# Side-chain replacements in a nanobody designed against the protease Prp

The target is the ribosomal processing cysteine protease Prp from Eubacteriales.

Target sequence: MITVTVFNKNNKIVGVQLEGHAEFGRRGRDIVCSAVSILYINLVNSLENFTDDEKELNGDKKINFQNVILKSMPSDKAELLFQSFLLGITTIEEKYGRKYILILNQEV

Starting nanobody, numbered sequentially along the chain: QVQLQESGGGLVQAGGSLRLSCAASGNIFSNFVNGWYRQAPGKEREFVAGIKRRATDYADSVKGRFTISRDNAKNTVYLQMNSLKPEDTAVYYCAADDLDTGEDYWGQGTQVTVSS

Predicted starting complex, target first:
Amino acid sequence: MITVTVFNKNNKIVGVQLEGHAEFGRRGRDIVCSAVSILYINLVNSLENFTDDEKELNGDKKINFQNVILKSMPSDKAELLFQSFLLGITTIEEKYGRKYILILNQEV
Amino acid sequence: QVQLQESGGGLVQAGGSLRLSCAASGNIFSNFVNGWYRQAPGKEREFVAGIKRRATDYADSVKGRFTISRDNAKNTVYLQMNSLKPEDTAVYYCAADDLDTGEDYWGQGTQVTVSS
């Protein structure tokens, strides 16, 4: 299972976190892991190339952990990019089910 | 090796409340997702609620009525169920998913029955 944690503040997305790129013995999870990874890479790259929002990036490959967190409330562009990312993640969840991917929400 | 044991099920009138507990016999913290699922007669098992640290999600049918929580000191996950409806009648299962290994662990289930 992969978890996608959405960090919310005042009804806006201020960051996302990926955990559990577990590739142990499960074929369906490899496809889901790859799809989630490219959506995340595209989100980070888009935030860097299309917005001026200040952000913090964290990652640890040993524990299958990555996040991007804005230092302030999102610009309109950043909010759109987060919503686009979440749309992609929700589409994967709908297709493969919550056994493989779970979206979690946290207020910050 | 993780073993999960649900408790707190039973019979309750519509509009009532129940609190389910899921005690674990192994460490279910660190990099685990804990969840509650339910299965009504003749239906597939469905997601009810999930938690990792302070991050949560709920099925639309239970939002605003059910609350998932953890007590790390007691190694226990809770489901507070308020404003219960007859359609909440099901066997409720506790689950723990290890995000490092991809292994999942399940309890035996506890019956919740909501009468009119």
């Amino acid at each position: 299972m992969i978890t996608v944690t959405v960090f919310n503040k005042n009804n806006k997305i201020v960051g996302v976190q990926l955990e559990g790129h577990a590739e142990f013995g499960r074929r369906g999870r490899d496809i889901v892991c790859s799809a989630v990874s490219i959506l995340y890479i595209n989100l980070v790259n888009s935030l860097e190339n299309f917005t001026d929002d200040e952000k913090e990036l964290n990652g640890d490959k040993k524990i299958n952990f990555q996040n991007v967190i804005l230092k302030s409330m999102p610009s309109d562009k950043a909010e759109l990019l987060f919503q686009s990312f979440l749309l992609g993640i929700t589409t994967i969840e709908e297709k493969y089910g919550r056994k493989y991917i779970l979206i979690l929400n946290q207020e910050v | 090796q993780v073993q999960l044991q649900e408790s707190g099920g039973g019979l309750v009138q519509a509009g009532g409340s129940l609190r389910l507990s899921c005690a674990a016999s192994g460490n279910i913290f660190s990099n685990f997702v804990n969840g509650w699922y339910r299965q009504a007669p003749g239906k597939e098992r469905e997601f009810v609620a999930g938690i990792k640290r302070r991050a949560t999600d709920y099925a639309d049918s239970v939002k605003g009525r059910f609350t998932i929580s953890r007590d790390n000191a007691k190694n226990t996950v809770y489901l507070q169920m308020n404003s219960l409806k007859p359609e909440d009648t099901a066997v409720y299962y506790c689950a723990a998913d290890d995000l490092d290994t991809g292994e999942d662990y399940w309890g035996q289930g506890t019956q919740v029955t909501v009468s009119s």

All structures and binding effects described here are computational predictions, not experimental measurements.

1. The first candidate carries alanine in place of Asn31 (CDR1), with leucine in place of Arg54 and arginine in place of Asp57 (both CDR2). In the computation, it appears to compromise binding severely and yields no reliable complex. Originally, Asn31 grazes target Glu19 and Ile63, Arg54 rests on target Gln106, and Asp57 forms a salt bridge with target Arg98. Repulsion between Arg57 and Arg98 is one possible cause, although the three effects cannot be separated. The starting design is kept.

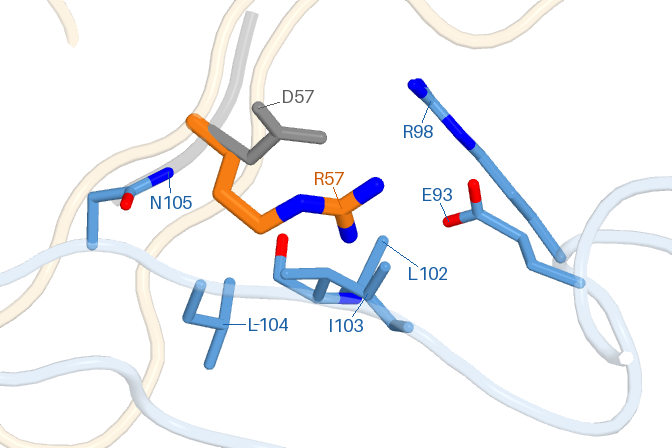
Arginine in place of Asp57, laid onto the starting pose near target Glu93, Arg98 and Leu104, with the old side chain gray, the new one orange and target residues blue. These views use one predicted model apiece and draw its polar contacts as dashes; some don't hold up in repeat predictions, and the text doesn't count them.

2. With methionine in place of Asn34 (CDR1), glycine in place of Asp57 and phenylalanine in place of Asp97 (CDR3), the predicted effect on binding is an improvement. Position 34 has no stable target contact in either form, and position 97 lies against target Met1 in both. Gly57 gives up the salt bridge and only brushes target Ile103 and Leu104, where aspartate packed, but it also removes a negative charge near target Glu93. That relief may help, though no single replacement can be credited. All three are carried forward in the best design so far.

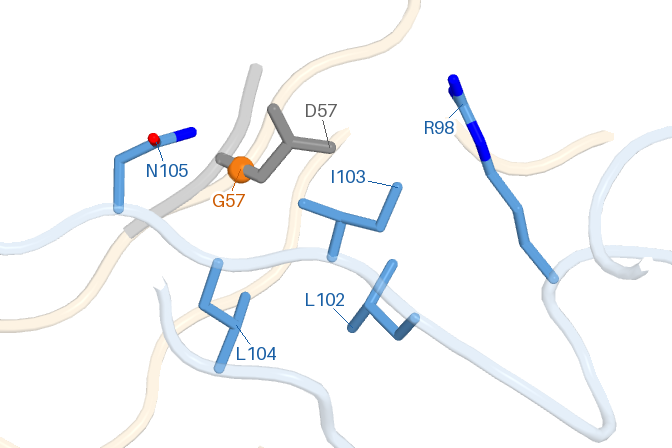
Glycine in place of Asp57, with target Arg98, Ile103 and Leu104.

3. Asparagine in place of Thr56, arginine in place of Tyr58 (both CDR2) and phenylalanine in place of Leu99 (CDR3) probably impair binding greatly. No dependable pose emerges. Beforehand, Thr56 makes a main-chain hydrogen bond with target Asn105, Tyr58 skims target Arg98, and Leu99 nestles against target Met1, Thr3, Glu19 and Gly20. A ring may fit that site poorly, or Arg58 may repel Arg98. The set is dropped.

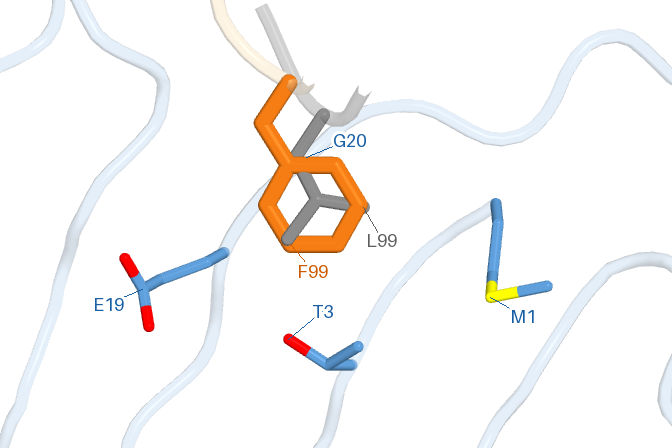
Phenylalanine in place of Leu99, with target Met1, Thr3, Glu19 and Gly20.

4. With serine in place of Thr56, valine in place of Ala59 (CDR2) and isoleucine in place of Leu99, interaction with the target is expected to be essentially unaffected. Ser56 preserves the main-chain bond, while Val59 loses a marginal contact with target Arg98. Ile99 retains target Glu19 and Gly20 but leaves Met1 and Thr3, and binder Val33 (CDR1) also leaves Thr3. These losses carry no evident net cost, and nothing is adopted.

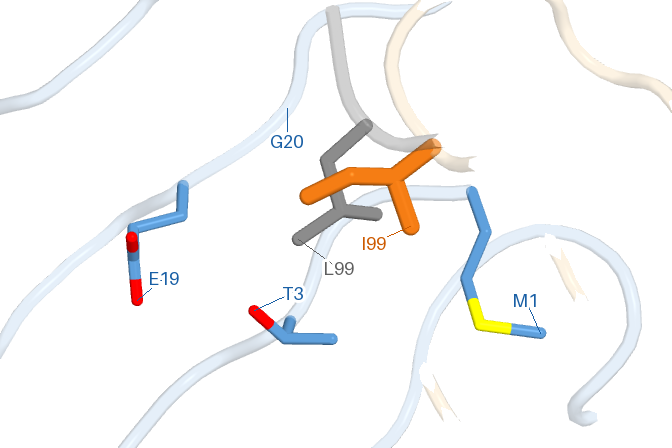
Isoleucine in place of Leu99, with target Met1, Thr3, Glu19 and Gly20.

5. Given proline in place of Asn31, isoleucine in place of Val33 and asparagine in place of Gly57, the nanobody is predicted to bind much less tightly. The complex cannot be modelled with confidence. Val33 had fitted against target Met1 and Thr3, whereas the other two residues made only glancing contacts. Proline could distort CDR1, or the larger side chains could crowd the interface. None is retained.

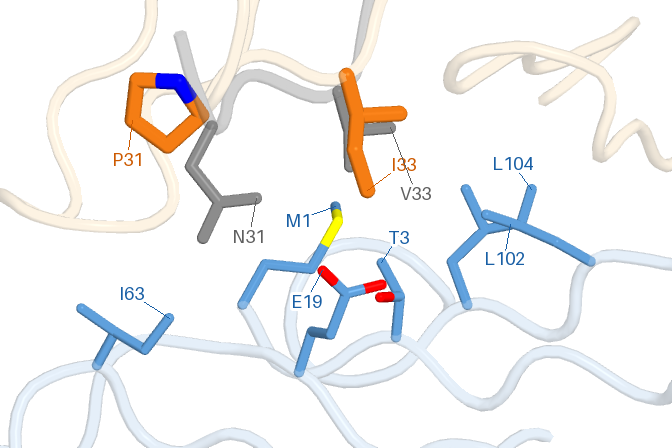
Isoleucine in place of Val33 and proline in place of Asn31, with target Met1, Thr3, Glu19 and Ile63.

6. Glutamine in place of Thr56 appears neutral for computed binding. The hydrogen bond to target Asn105 persists, as suits a bond made between backbones rather than side chains. Thr56 stays.

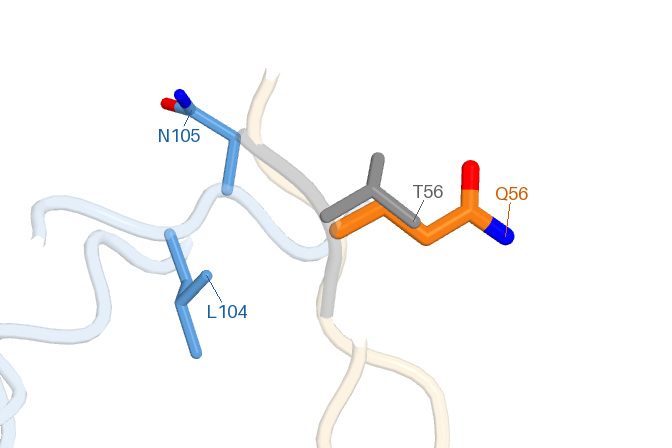
Glutamine in place of Thr56, beside target Leu104 and Asn105.

7. The predicted effect of alanine in place of Phe97, judged against the best design so far, is neutral. Packing on target Met1 dwindles to a light touch, suggesting that the ring itself contributed little to the gain in candidate 2. Phe97 remains.

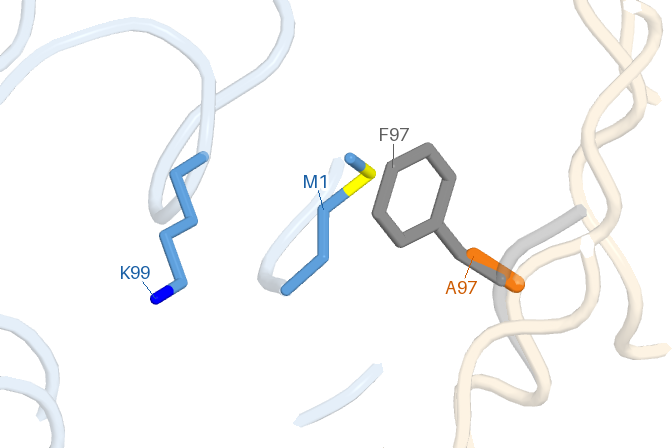
Alanine in place of Phe97, near target Met1 and Lys99.

8. Tyrosine in place of Gly50 (CDR2), glycine in place of Thr56 and alanine in place of Thr101 (CDR3) probably weaken binding sharply. No credible pose results. Gly50 had just reached target Leu104, and Thr101 target Glu23. There may be no room for a ring at position 50, and glycine could loosen the backbone that bonds to target Asn105. The candidate is set aside.

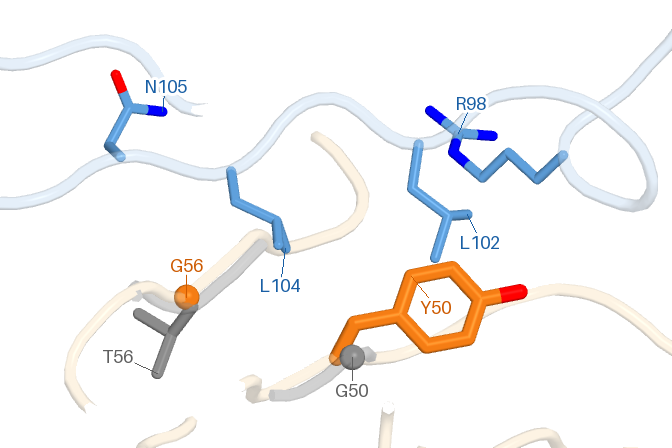
Glycine in place of Thr56 and tyrosine in place of Gly50, with target Leu102, Leu104 and Asn105.

9. With leucine in place of Gly50, histidine in place of Thr56 and asparagine in place of Gly102 (CDR3), interaction is predicted to be strongly disfavoured. The placement is again uncertain, and the candidate is discarded. Gly102 had only grazed target Glu23. As in candidate 8, added bulk near target Leu104 is a plausible cause, but both candidates also alter Thr56 and CDR3.

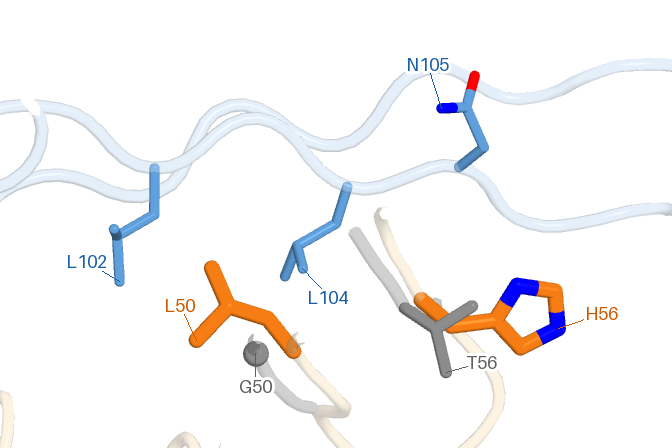
Histidine in place of Thr56 and leucine in place of Gly50, with target Leu102, Leu104 and Asn105.

10. With glutamine in place of Tyr58, the nanobody is expected to bind about as tightly as the best design so far. Either side chain makes only faint contact with target Arg98, so the aromatic ring seems dispensable. Tyr58 is kept.

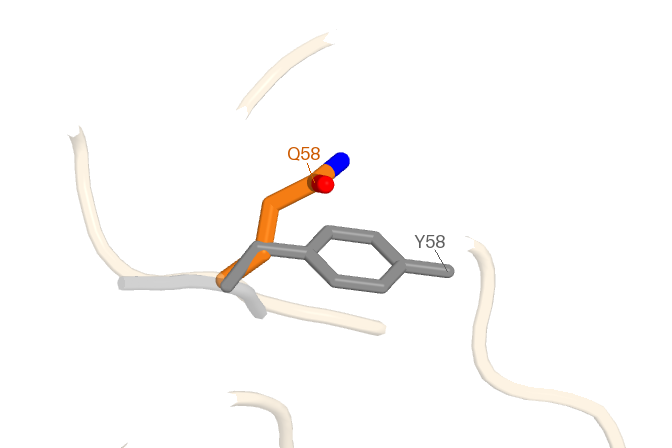
Glutamine in place of Tyr58, with no target residue close enough to be drawn.

11. Asparagine in place of Gly57, now alone, appears to compromise binding in the model. Yet Asn57 packs on target Ile103 and Leu104, which glycine merely brushes, and hydrogen-bonds to the Ile103 backbone. The contacts therefore do not explain the loss; glycine may permit a more favourable backbone shape. The decline is smaller than in candidate 5, implicating the CDR1 replacements there as well. Gly57 stays.

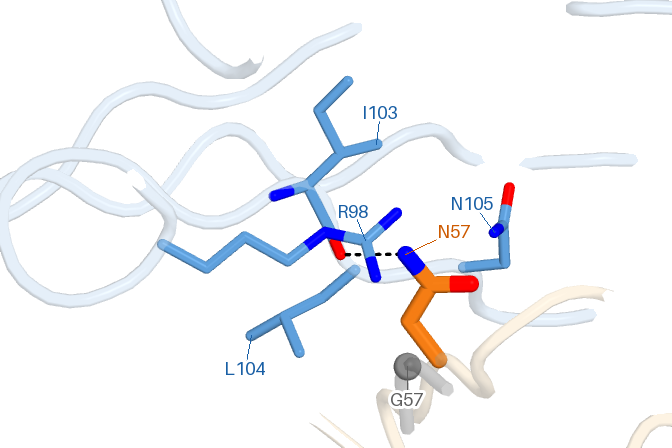
Asparagine in place of Gly57, with target Arg98, Ile103 and Leu104.

12. The computed effect of serine in place of Thr56, on its own, is neutral. The main-chain bond with target Asn105 survives, so the methyl group of threonine seems unnecessary. The best design so far is unchanged.

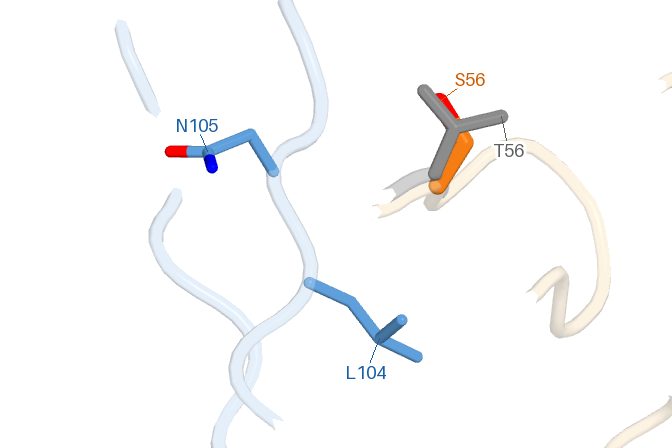
Serine in place of Thr56, beside target Leu104 and Asn105.

13. Threonine in place of Ala55 (CDR2) probably impairs binding severely. Alanine sits against target Leu104, whereas threonine gives no trustworthy complex. A side chain that branches so near the backbone may fit badly here and disturb the neighbouring bond to target Asn105. Ala55 is retained.

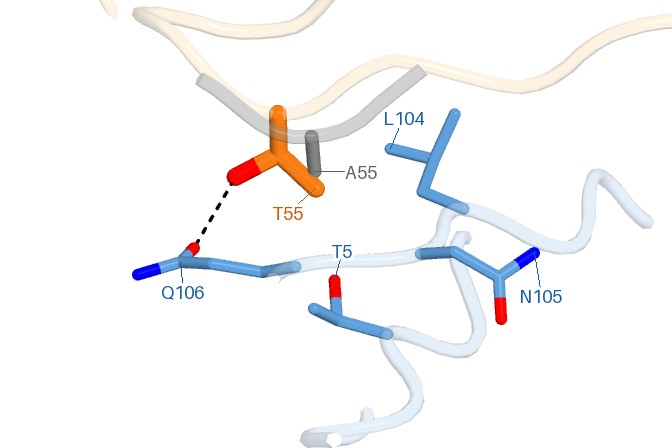
Threonine in place of Ala55, with target Thr5, Leu104, Asn105 and Gln106.

14. With tyrosine in place of Asn31, glutamine in place of Ala55 and glutamate in place of Ala59, the predicted interaction is about the same. Gln55 keeps target Leu104 and adds packing and hydrogen bonds with target Thr5 and Gln106. Binder Lys52 (CDR2) gains a hydrogen bond to target Thr3 and contact with Leu104. Conversely, Tyr31 has no lasting contact, binder Val33 leaves Thr3, and binder Arg54 leaves Gln106, while Glu59 stays at the fringe of target Arg98. Gains and losses may cancel, but length alone evidently does not exclude a residue from position 55. Nothing is carried forward.

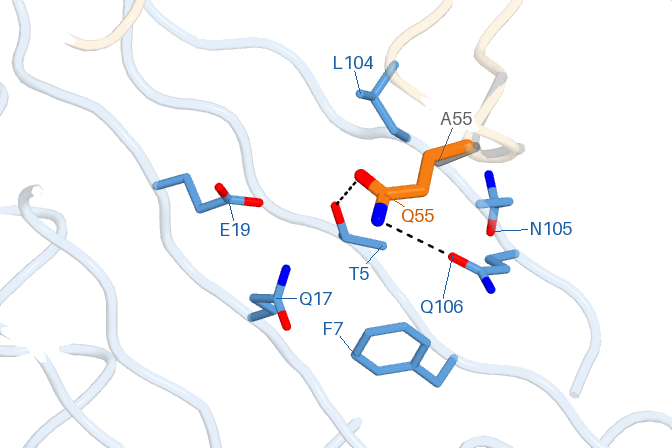
Glutamine in place of Ala55, with target Thr5, Leu104 and Gln106.

15. With glutamate in place of Arg54, the nanobody is predicted to bind more tightly. Arginine lies along target Gln106 and hydrogen-bonds to the backbone of target Glu107. Glutamate keeps the packing and bonds to Gln106 instead, whose amide may be a good partner for a carboxylate. Glu54 joins the best design so far.

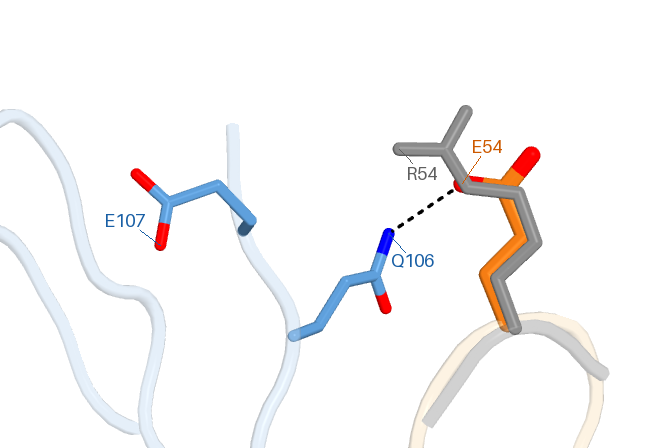
Glutamate in place of Arg54, with target Gln106 and Glu107.

16. Leucine in place of Lys52 appears to boost modelled binding. Lysine packs on target Glu19 and forms a salt bridge with it, whereas leucine settles on target Thr3 and Leu104. Binder Val33 loses Thr3, and binder Leu99 loses Glu19. Covering nonpolar surface plausibly outweighs the ion pair, especially as binder Arg53 (CDR2) also pairs with Glu19. Leu52 is carried forward.

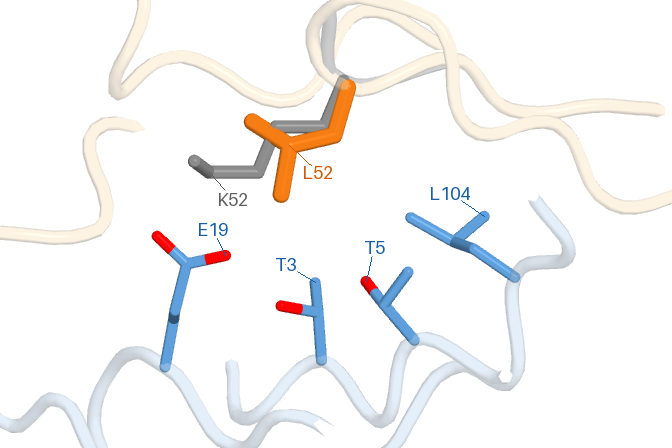
Leucine in place of Lys52, with target Thr3, Glu19 and Leu104.

17. The predicted effect of glutamate in place of Gly102 is neutral. The new side chain packs on target His21 and Glu23, well beyond the slight contact of glycine, but its charge lies near that of Glu23. Repulsion may offset the packing. Gly102 stays.

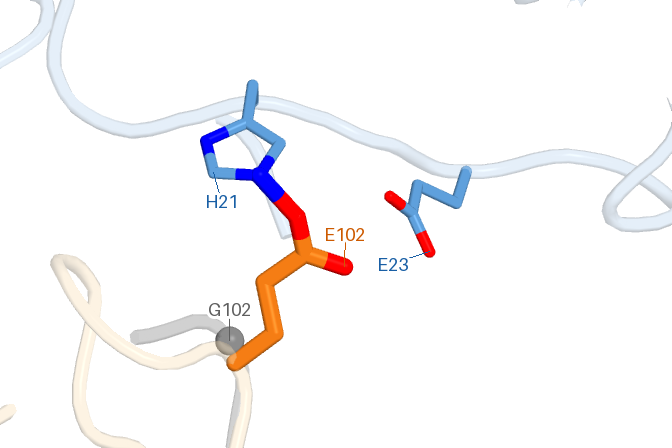
Glutamate in place of Gly102, with target His21 and Glu23.

18. Serine in place of Ala55, isoleucine in place of Leu99 and asparagine in place of Thr101 probably reduce binding. Ser55 holds target Leu104 and adds a hydrogen bond to target Gln106, while Asn101 loses a faint contact with target Glu23. Ile99 trades target Met1, Thr3 and Gly20 for Glu19 alone. That lost packing may matter, although isoleucine was tolerated in candidate 4, so the cause remains uncertain. The set is not adopted.

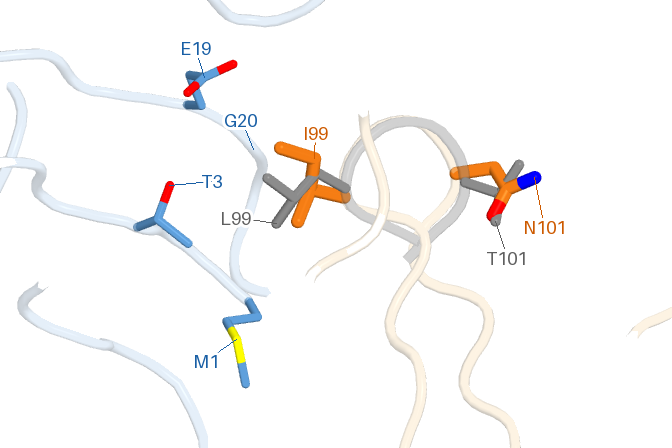
Isoleucine in place of Leu99 and asparagine in place of Thr101, with target Met1, Thr3, Glu19 and Gly20.

19. With histidine in place of Tyr58, interaction is expected to be virtually unaffected. The marginal contact with target Arg98 disappears, and binder Leu99 regains target Glu19. As with glutamine, position 58 seems to contribute little. Tyr58 is kept.

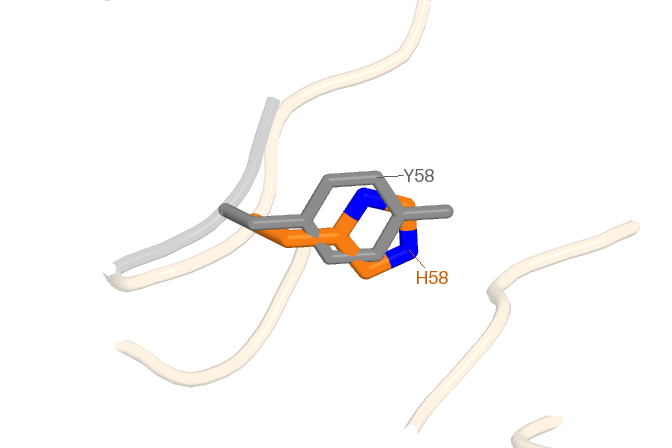
Histidine in place of Tyr58, with no target residue close enough to be drawn.

The best design overall is candidate 16, which differs from the start by Met34, Leu52, Glu54, Gly57 and Phe97. It has a confidently modelled interface and far better predicted binding than the starting nanobody.

Final sequence: QVQLQESGGGLVQAGGSLRLSCAASGNIFSNFVMGWYRQAPGKEREFVAGILREATGYADSVKGRFTISRDNAKNTVYLQMNSLKPEDTAVYYCAAFDLDTGEDYWGQGTQVTVSS

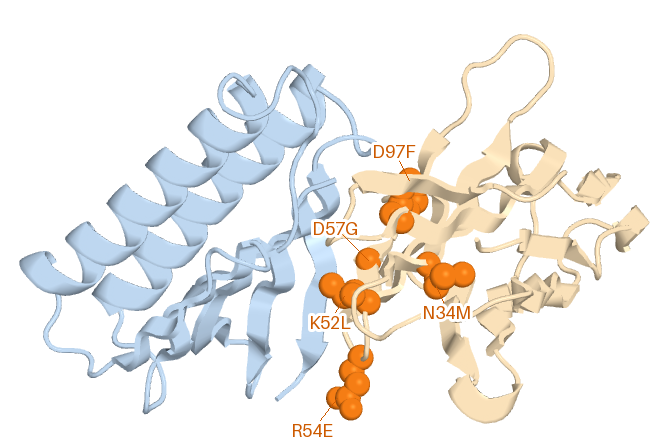
The whole final complex, with the target pale blue, the nanobody pale orange and side chains that differ from the start as orange spheres.

For this target, the predictions favour an interface built on CDR2 and flanked by nonpolar packing. Binder Leu52 covers target Thr3 and Leu104, Arg53 supplies the salt bridge to target Glu19, and Glu54 lies against target Gln106. Leucine at 52 and glutamate at 54 are the two gains traceable to single replacements. Position 55 packs on target Leu104 and suits alanine, or possibly glutamine. Position 56 bonds to target Asn105 through its backbone and accepts threonine, serine or glutamine, while glycine is preferred at 57. On the flanks, binder Val33, Phe97 and Leu99 meet target Met1, with Leu99 also reaching Thr3 and Gly20, and framework Phe47 rests on target Arg98 and Leu102. The rings at binder positions 58 and 97 appear optional.

The predictions argue against threonine at binder position 55 and asparagine at 57. Bulk at 50, arginine at 57 or 58, proline at 31, isoleucine at 33 and phenylalanine at 99 are also suspect, though each is seen only alongside other replacements. An added hydrogen bond or contact does not in itself improve predicted binding to this surface.